A binder for this site on a TfoX family protein faced a mixed chemical problem: the site's strands presented aromatic and aliphatic side chains among charged ones, beside a lysine-rich loop. Covering such a surface displaces water from greasy and polar groups alike.

Target sequence: MSRDNGFKEYILNDVLVHLGNIRARAMFSGYGIYWHDAFVALIAEGELYAKANADLKVKYSALGCHPFSYAKSDGKITEMNYMSVDEASLEDPRMIKARFEEALDVALQAPKKPSRKINKKPKLK

Starting minibinder, 84 residues: EEEEEEDDDDVFDIDELLANIKSKKDLFLLFVFLMDNGLLNPEVSLDELIELVEERKKISSNKEFFESLIKDLRKFREEYYKAQ

Co-folded model of the target and the binder:
Amino acid sequence: MSRDNGFKEYILNDVLVHLGNIRARAMFSGYGIYWHDAFVALIAEGELYAKANADLKVKYSALGCHPFSYAKSDGKITEMNYMSVDEASLEDPRMIKARFEEALDVALQAPKKPSRKINKKPKLK
Amino acid sequence: EEEEEEDDDDVFDIDELLANIKSKKDLFLLFVFLMDNGLLNPEVSLDELIELVEERKKISSNKEFFESLIKDLRKFREEYYKAQ
Repeated sequence: MSRDNGFKEYILNDVLVHLGNIRARAMFSGYGIYWHDAFVALIAEGELYAKANADLKVKYSALGCHPFSYAKSDGKITEMNYMSVDEASLEDPRMIKARFEEALDVALQAPKKPSRKINKKPKLK
Repeated sequence: EEEEEEDDDDVFDIDELLANIKSKKDLFLLFVFLMDNGLLNPEVSLDELIELVEERKKISSNKEFFESLIKDLRKFREEYYKAQ
């Protein structure tokens, strides 16, 4: 909790300081990061994760990064479309900008029509 | 005709998703999941999500927890609309 707030300050003030139009928004137990008004990254559990499509997941897995994922109560793993950001990128303004440009490109692609639907609770019987 | 197996990843039970919420971290994860899959954006309102959590509170033995989730969602909704 408080560790994430200090990490958020480091990310915003040191790592992303050269990027214009960055906004962070507290989201429950973490932070969402918007660049050019698009949701491109998140902070959870002391790590920065950037939006990544399937190709970027392959690329960054090969570099030792890991996906943002969660184990459901039934034991299934839910893998989100976000990959951790490596330390070298956090320390190099050119690398972090390129990483965020990739994430922005993913976020700005025309949304694929959702093939997934939430089963809503039926009306009261 | 052809019998197709349903892909569980393409259909999500909202009651199951809500049942997995045991902390505010779980609410964050759910929110990111919904946004990332196009299930909570301009097409699905924060109002509908709040209503679903309120209905879950009615049947929960932990009403205080769900009340705190609703407070967080309402605060997030207010901030979201200010950013529009």

All structures and binding effects here were model predictions, and experiments might show otherwise.

Step 1 was V44E, in binder helix 3, where the valine had no lasting contact with the target. The thing to know about V44E was that it strengthened the predicted interaction, so it was kept. The glutamate made no lasting contact either, leaving the gain unexplained, though added negative charge may have suited this lysine-rich site.

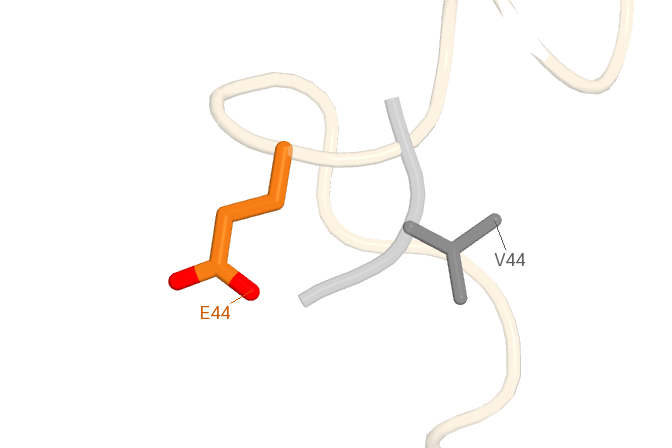
V44E with the old binder laid onto the new pose, the old side chain gray and the new orange; target residues, blue in close-ups, were too distant to draw. In every panel, a dashed line is a polar contact in that particular model; the text follows the consensus of the predictions, so the two can differ.

Step 2 was K24R+V32I, both in helix 2. K24 had grazed target F28 and S29, while V32 had sat against target F39, L42, M80 and Y82. Judged against the best design so far, the pair conferred about the same predicted binding and was dropped. Both conservative replacements kept their neighbours, and a shift in pose traded contacts elsewhere, perhaps evenly.

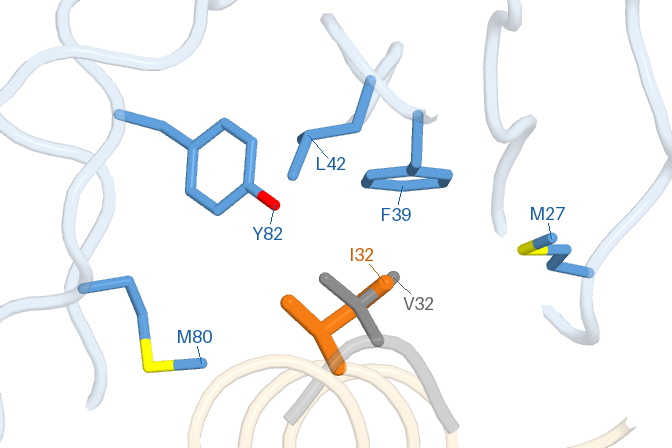
V32I among target M27, F39, L42, M80 and Y82.

Step 3 was D13I+L17M+P42E. In helix 1, D13 had brushed target N119 and L17 target Y70; P42, in helix 3, had no stable contact. With these mutations introduced, modelled binding improved, and all were kept. M17 lay against target Y70 and M80, E42 grazed target S115, and I13 had no stable partner. The pose shifted, and binder D7 and D10 formed salt bridges with target R116. Flexible methionine may have fitted the nonpolar patch better, but no mutation could be credited alone.

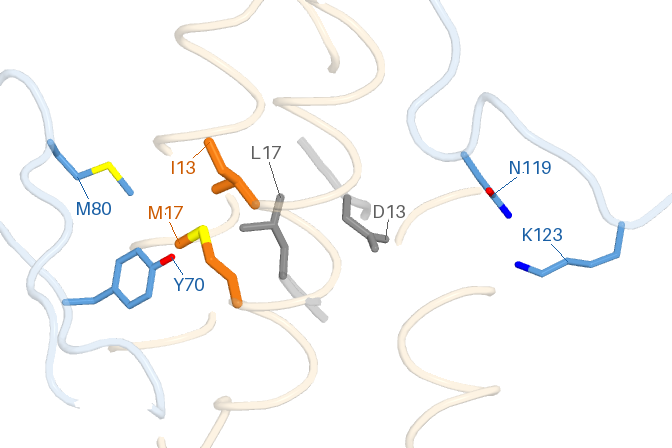
L17M and D13I with target Y70, M80, N119 and K123.

Step 4 was E16D+F28Y+L49I. E16, in helix 1, had rested on target K72, and L49, in helix 3, had skimmed target I118. The binder's F28, in helix 2, had met the target's M27, F28, G30, L42 and A44. The variant lost on predicted affinity and was discarded. D16 hydrogen-bonded to target Y70 and S73, Y28 did so to the backbone of target Y31 and I43, and I49 settled against target I118. However, Y28 lacked the contact with target L42, and binder D36 lost its salt bridge to target K51. Burying the tyrosine hydroxyl may have cost more than its bonds repaid.

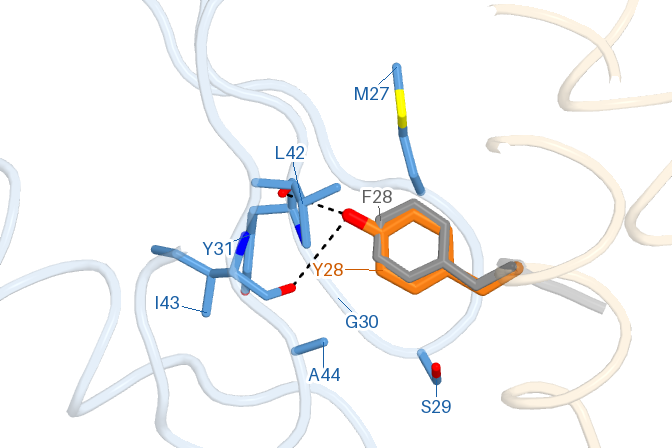
F28Y with target M27, G30, Y31, L42, I43 and A44.

Step 5 was S45L, at a helix 3 serine that had lightly touched target I118. The computed expectation was that it weakened binding, so serine stayed. Leucine found no lasting partner, and binder L39 and L52 lost contact with target I118 and N119, respectively, suggesting a disturbed fit along that loop.

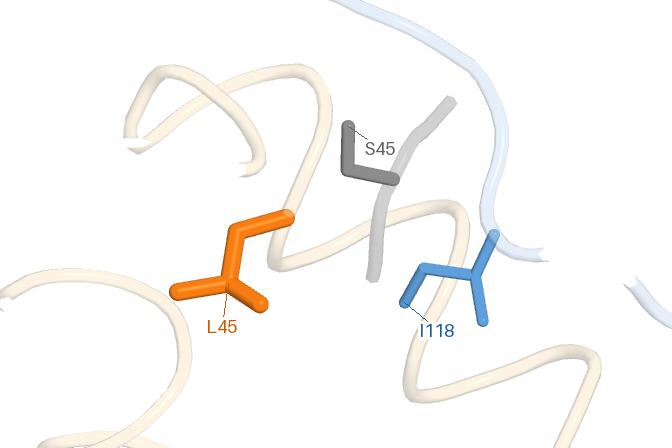
S45L near target I118.

Step 6 was N20R, in helix 1, where asparagine had leaned on target S73. The thing to know here was that the predicted interaction hardly changed, and the mutation was not kept. Arginine reached target Y70 and hydrogen-bonded to the backbone of target A71, apparently an even exchange.

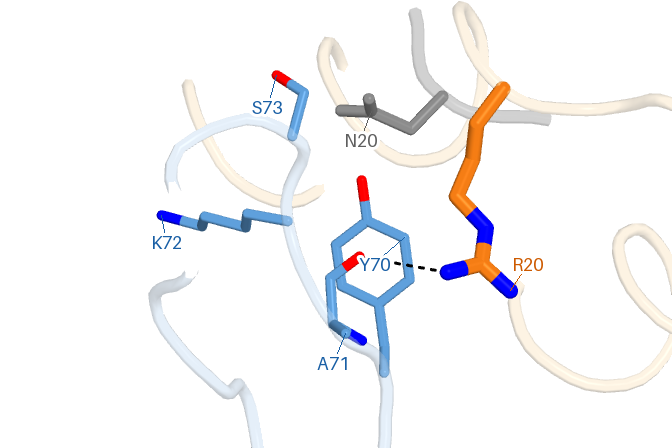
N20R beside target Y70, A71, K72 and S73.

Step 7 was E16W+V32M. E16 had touched target K72, and V32 target L42 and Y82. Against the best design so far, the pair conferred greatly diminished predicted binding and was dropped. W16 added contact with target Y70, and M32 with target F39, so the contacts did not explain the loss. The larger side chains may have fitted only with strain.

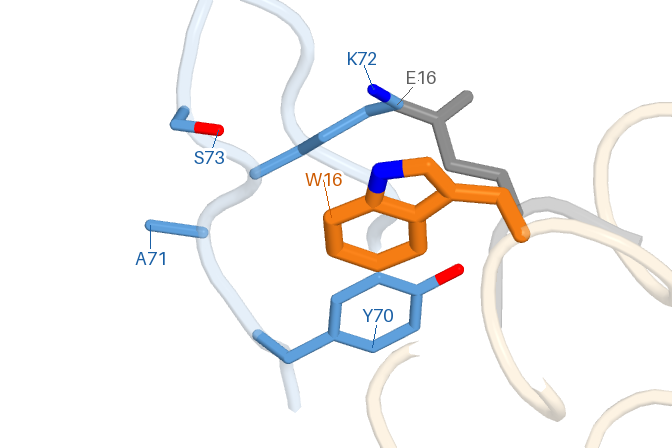
E16W beside target Y70, A71, K72 and S73.

Step 8 was K25Y+L27W, in helix 2. K25 had formed a salt bridge with target E45, and L27 had lain against target F28. When these were introduced, modelled binding weakened sharply, and neither was kept. Both aromatics retained those neighbours, but the salt bridge vanished, and binder L34 and D36 no longer rested against target I118 and Y82. Lost charge pairing, added bulk or both could have been responsible.

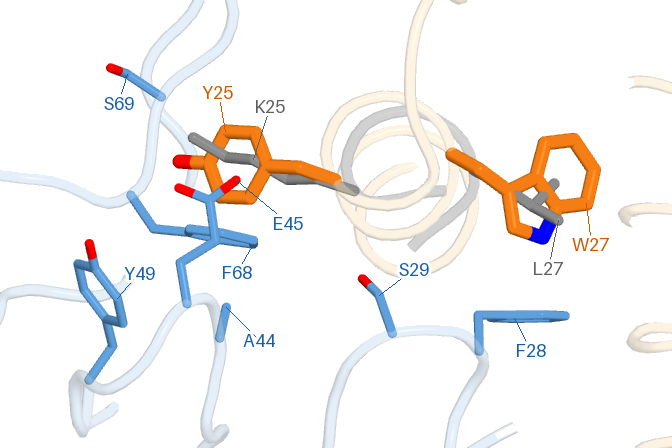
K25Y and L27W with target F28, S29, A44, E45 and F68.

Step 9 was E16D+V32I, again replacing the glutamate beside target K72 and the valine against target L42 and Y82. This variant won on predicted affinity and became the best design so far. D16 hydrogen-bonded to target Y70 and S73, while I32 extended its reach to target F39 and F68. The shorter acid probably placed its oxygens well, and isoleucine may have filled the hydrophobic patch more fully. Neither was isolated, but the result cast suspicion on F28Y or L49I for the loss in step 4.

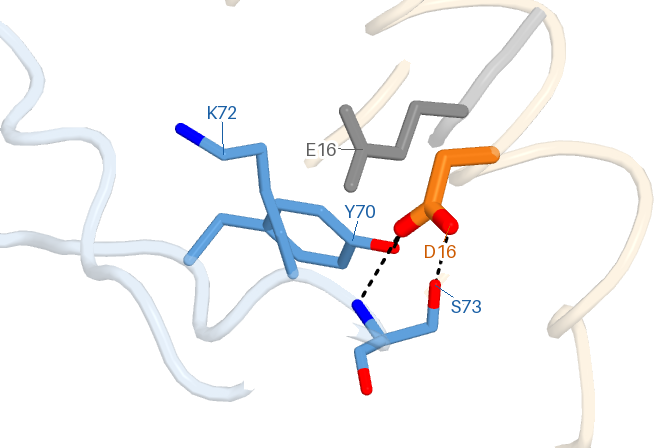
E16D with target Y70, K72 and S73.

Step 10 was F76A+Y80R, in helix 4. F76 had covered target R25, M27 and F28, and Y80 had also touched R25. The prediction was that the pair greatly weakened binding, and it was discarded. A76 made no lasting contact, while R80 put positive charge beside target R25. Lost surface and repulsion were both plausible causes.

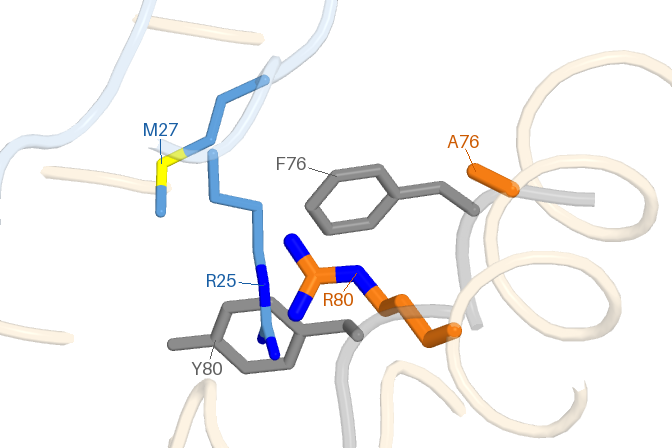
Y80R and F76A near target R25 and M27, with the old binder laid onto the new pose.

Step 11 was K25E, reversing the charge paired with target E45. The thing to know about K25E was that it left the predicted interaction about the same; lysine stayed. E25 kept a backbone hydrogen bond to target S29 but now faced a like charge. The salt bridge therefore seemed to contribute little, making bulk the likelier problem in step 8.

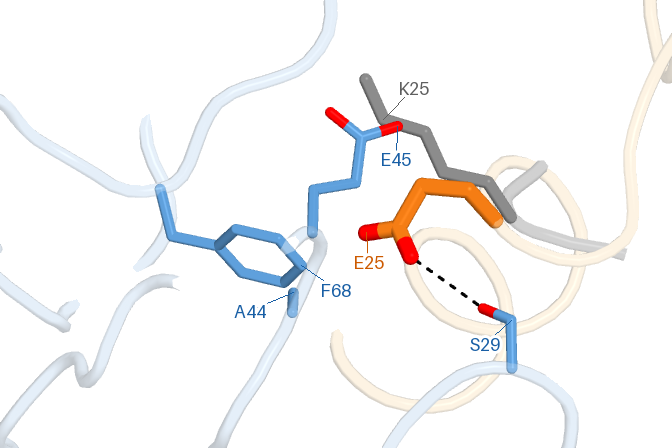
K25E with target S29, A44, E45 and F68.

Step 12 was D72I+L73W, in helix 4, where D72 had skimmed target F28 and L73 had pressed against it. Compared with the best design so far, the pair conferred much poorer computed binding and was dropped. Both contacts persisted, offering no clear explanation, though tryptophan may have been too large for the space.

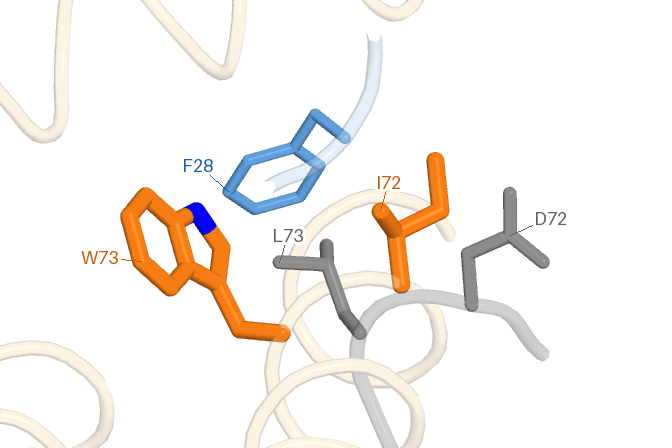
L73W and D72I beside target F28.

Step 13 was K24R+D47N. K24 had only brushed target F28 and S29, and D47, in helix 3, had no stable contact. Once these were introduced, predicted binding improved, and both were carried forward. R24 settled against target S29, while N47 still had no partner. That closer contact may have helped, although K24R had also been part of the tie in step 2.

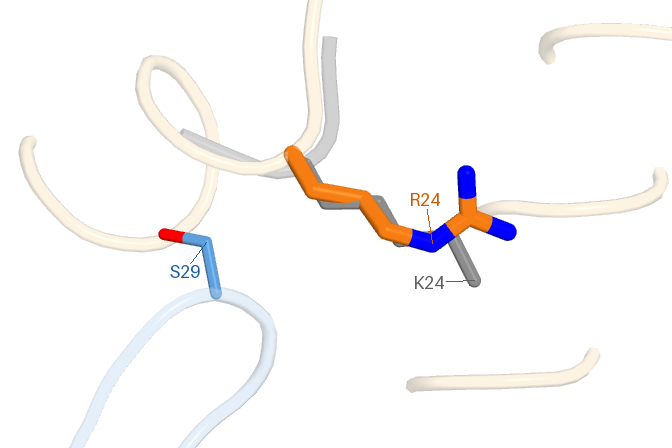
K24R beside target S29.

Step 14 was M35A+F76Y. M35, in helix 2, had touched target F39, and F76 target R25, M27 and F28. The variant lost heavily on predicted affinity and was set aside. A35 still reached target F39, but Y76 merely grazed target R25, A26 and Y34, and binder D16 and I32 lost contacts too. Either the smaller side chain at 35 or a displaced ring at 76 might have loosened the fit.

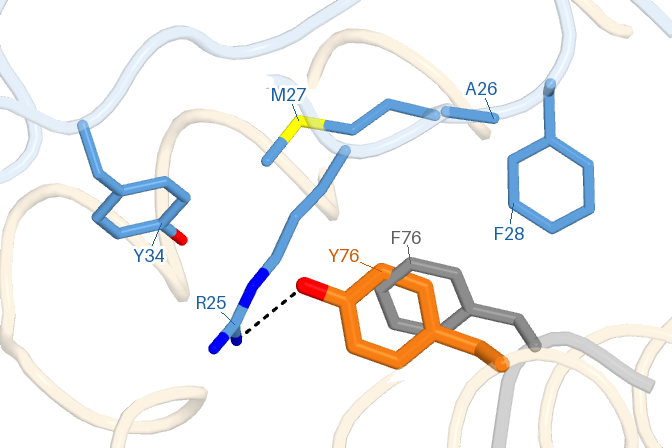
F76Y with target R25, A26, M27, F28 and Y34.

Step 15 was F76N alone, replacing that same ring over target R25, M27 and F28. The computed expectation was that it strengthened binding, and it was kept. N76 hydrogen-bonded to target R25 and the backbone of A26 while still touching target F28. The pose shifted: binder D36 traded a hydrogen bond with target Y82 for bonds to N81, and contacts with target R116 were lost. A compact amide probably suited the polar groups of this strand, making bonds that alanine could not and tyrosine had not.

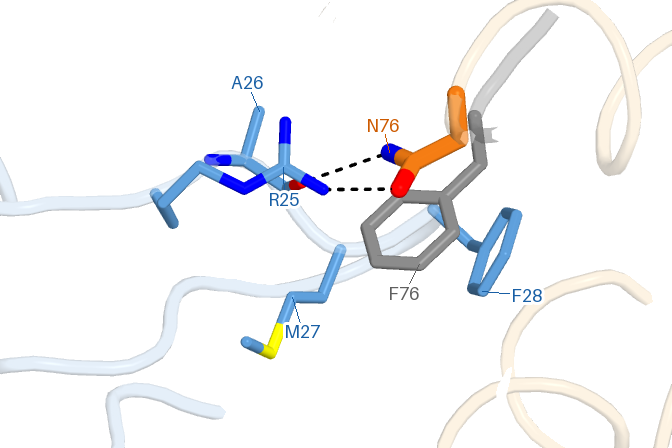
F76N with target R25, A26, M27 and F28.

Step 16 was D7Y+M35L+E51K. D7, in helix 1, had grazed target K117, M35 had spanned target M27 and F39, and E51, in helix 3, had no lasting contact. The thing to know about this combination was that it weakened the predicted interaction, so it was dropped. Y7 and K51 had no stable partners, and L35 retained only target F39. Methionine's reach may have mattered, as may the loss of negative charge.

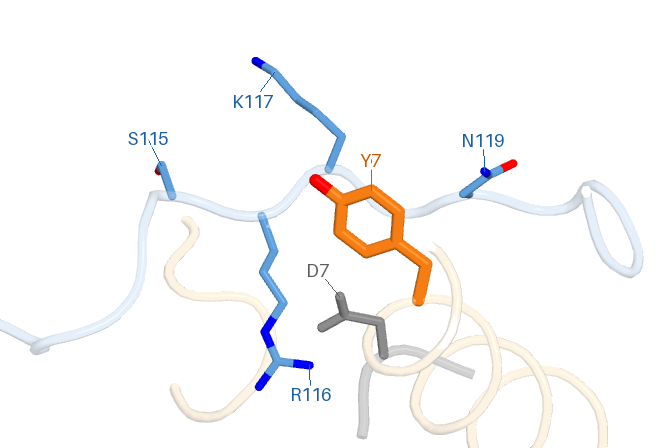
D7Y near target S115, R116, K117 and N119.

Step 17 was I32D+E48Q. I32 had nestled among target F39, L42, F68, M80 and Y82, while E48, in helix 3, had brushed target I118. Judged against the best design so far, the pair conferred far weaker predicted binding and was discarded. The binder could not be placed reliably, so its new contacts were unknown. The likeliest cause was the cost of burying a charged aspartate in a hydrophobic patch.

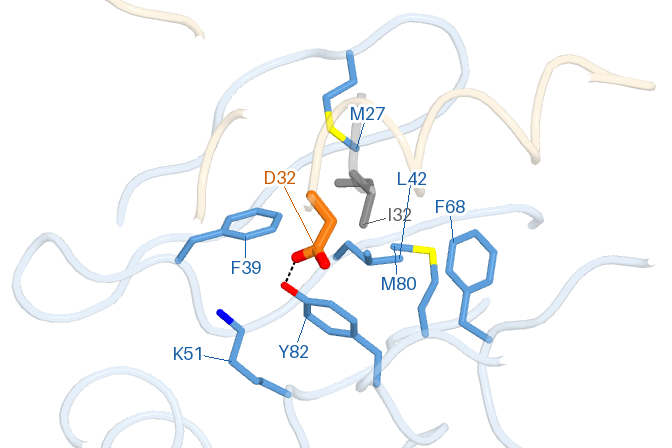
I32D with target F39, L42, K51, F68, M80 and Y82.

The overall best design came from step 15 and carried D13I+E16D+L17M+K24R+V32I+P42E+V44E+D47N+F76N. It was predicted to bind far better than the start, with a confidently modelled interface.

Final sequence: EEEEEEDDDDVFIIDDMLANIKSRKDLFLLFIFLMDNGLLNEEESLNELIELVEERKKISSNKEFFESLIKDLRKNREEYYKAQ

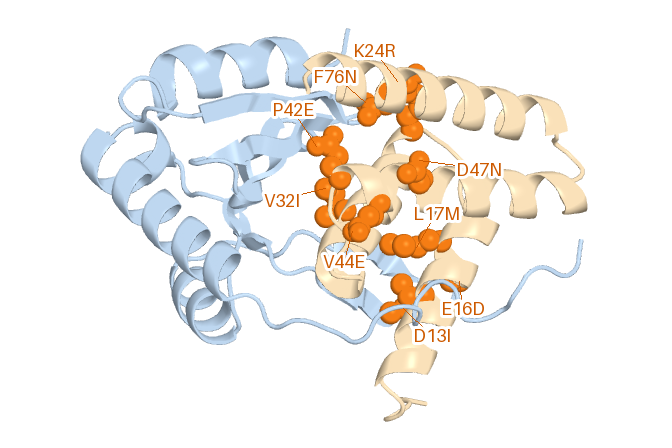
The whole final complex, with the target pale blue, the binder pale orange and side chains that differed from the start as orange spheres.

The predictions favored a hydrophobic face on binder helix 2. There, I32 occupied the patch around target F39, L42 and Y82, M35 spanned target M27 and F39, and binder L27, F28 and F31 covered the region around target M27 and F28. Around that core they favored short hydrogen-bonding side chains: aspartate at binder position 16, facing target Y70 and S73, and asparagine at 76, facing target R25 and A26. Binder D36 and E42 paired with target K51 and R25, whereas the charge at binder position 25 seemed to matter little.

The predictions disfavored leucine at binder position 45. With less certainty, because these mutations came in combinations, they also disfavored aspartate or methionine at 32, tyrosine at 28 or 76, alanine at 76, shorter side chains at 35, arginine at 80, and tryptophan at 16, 27 or 73.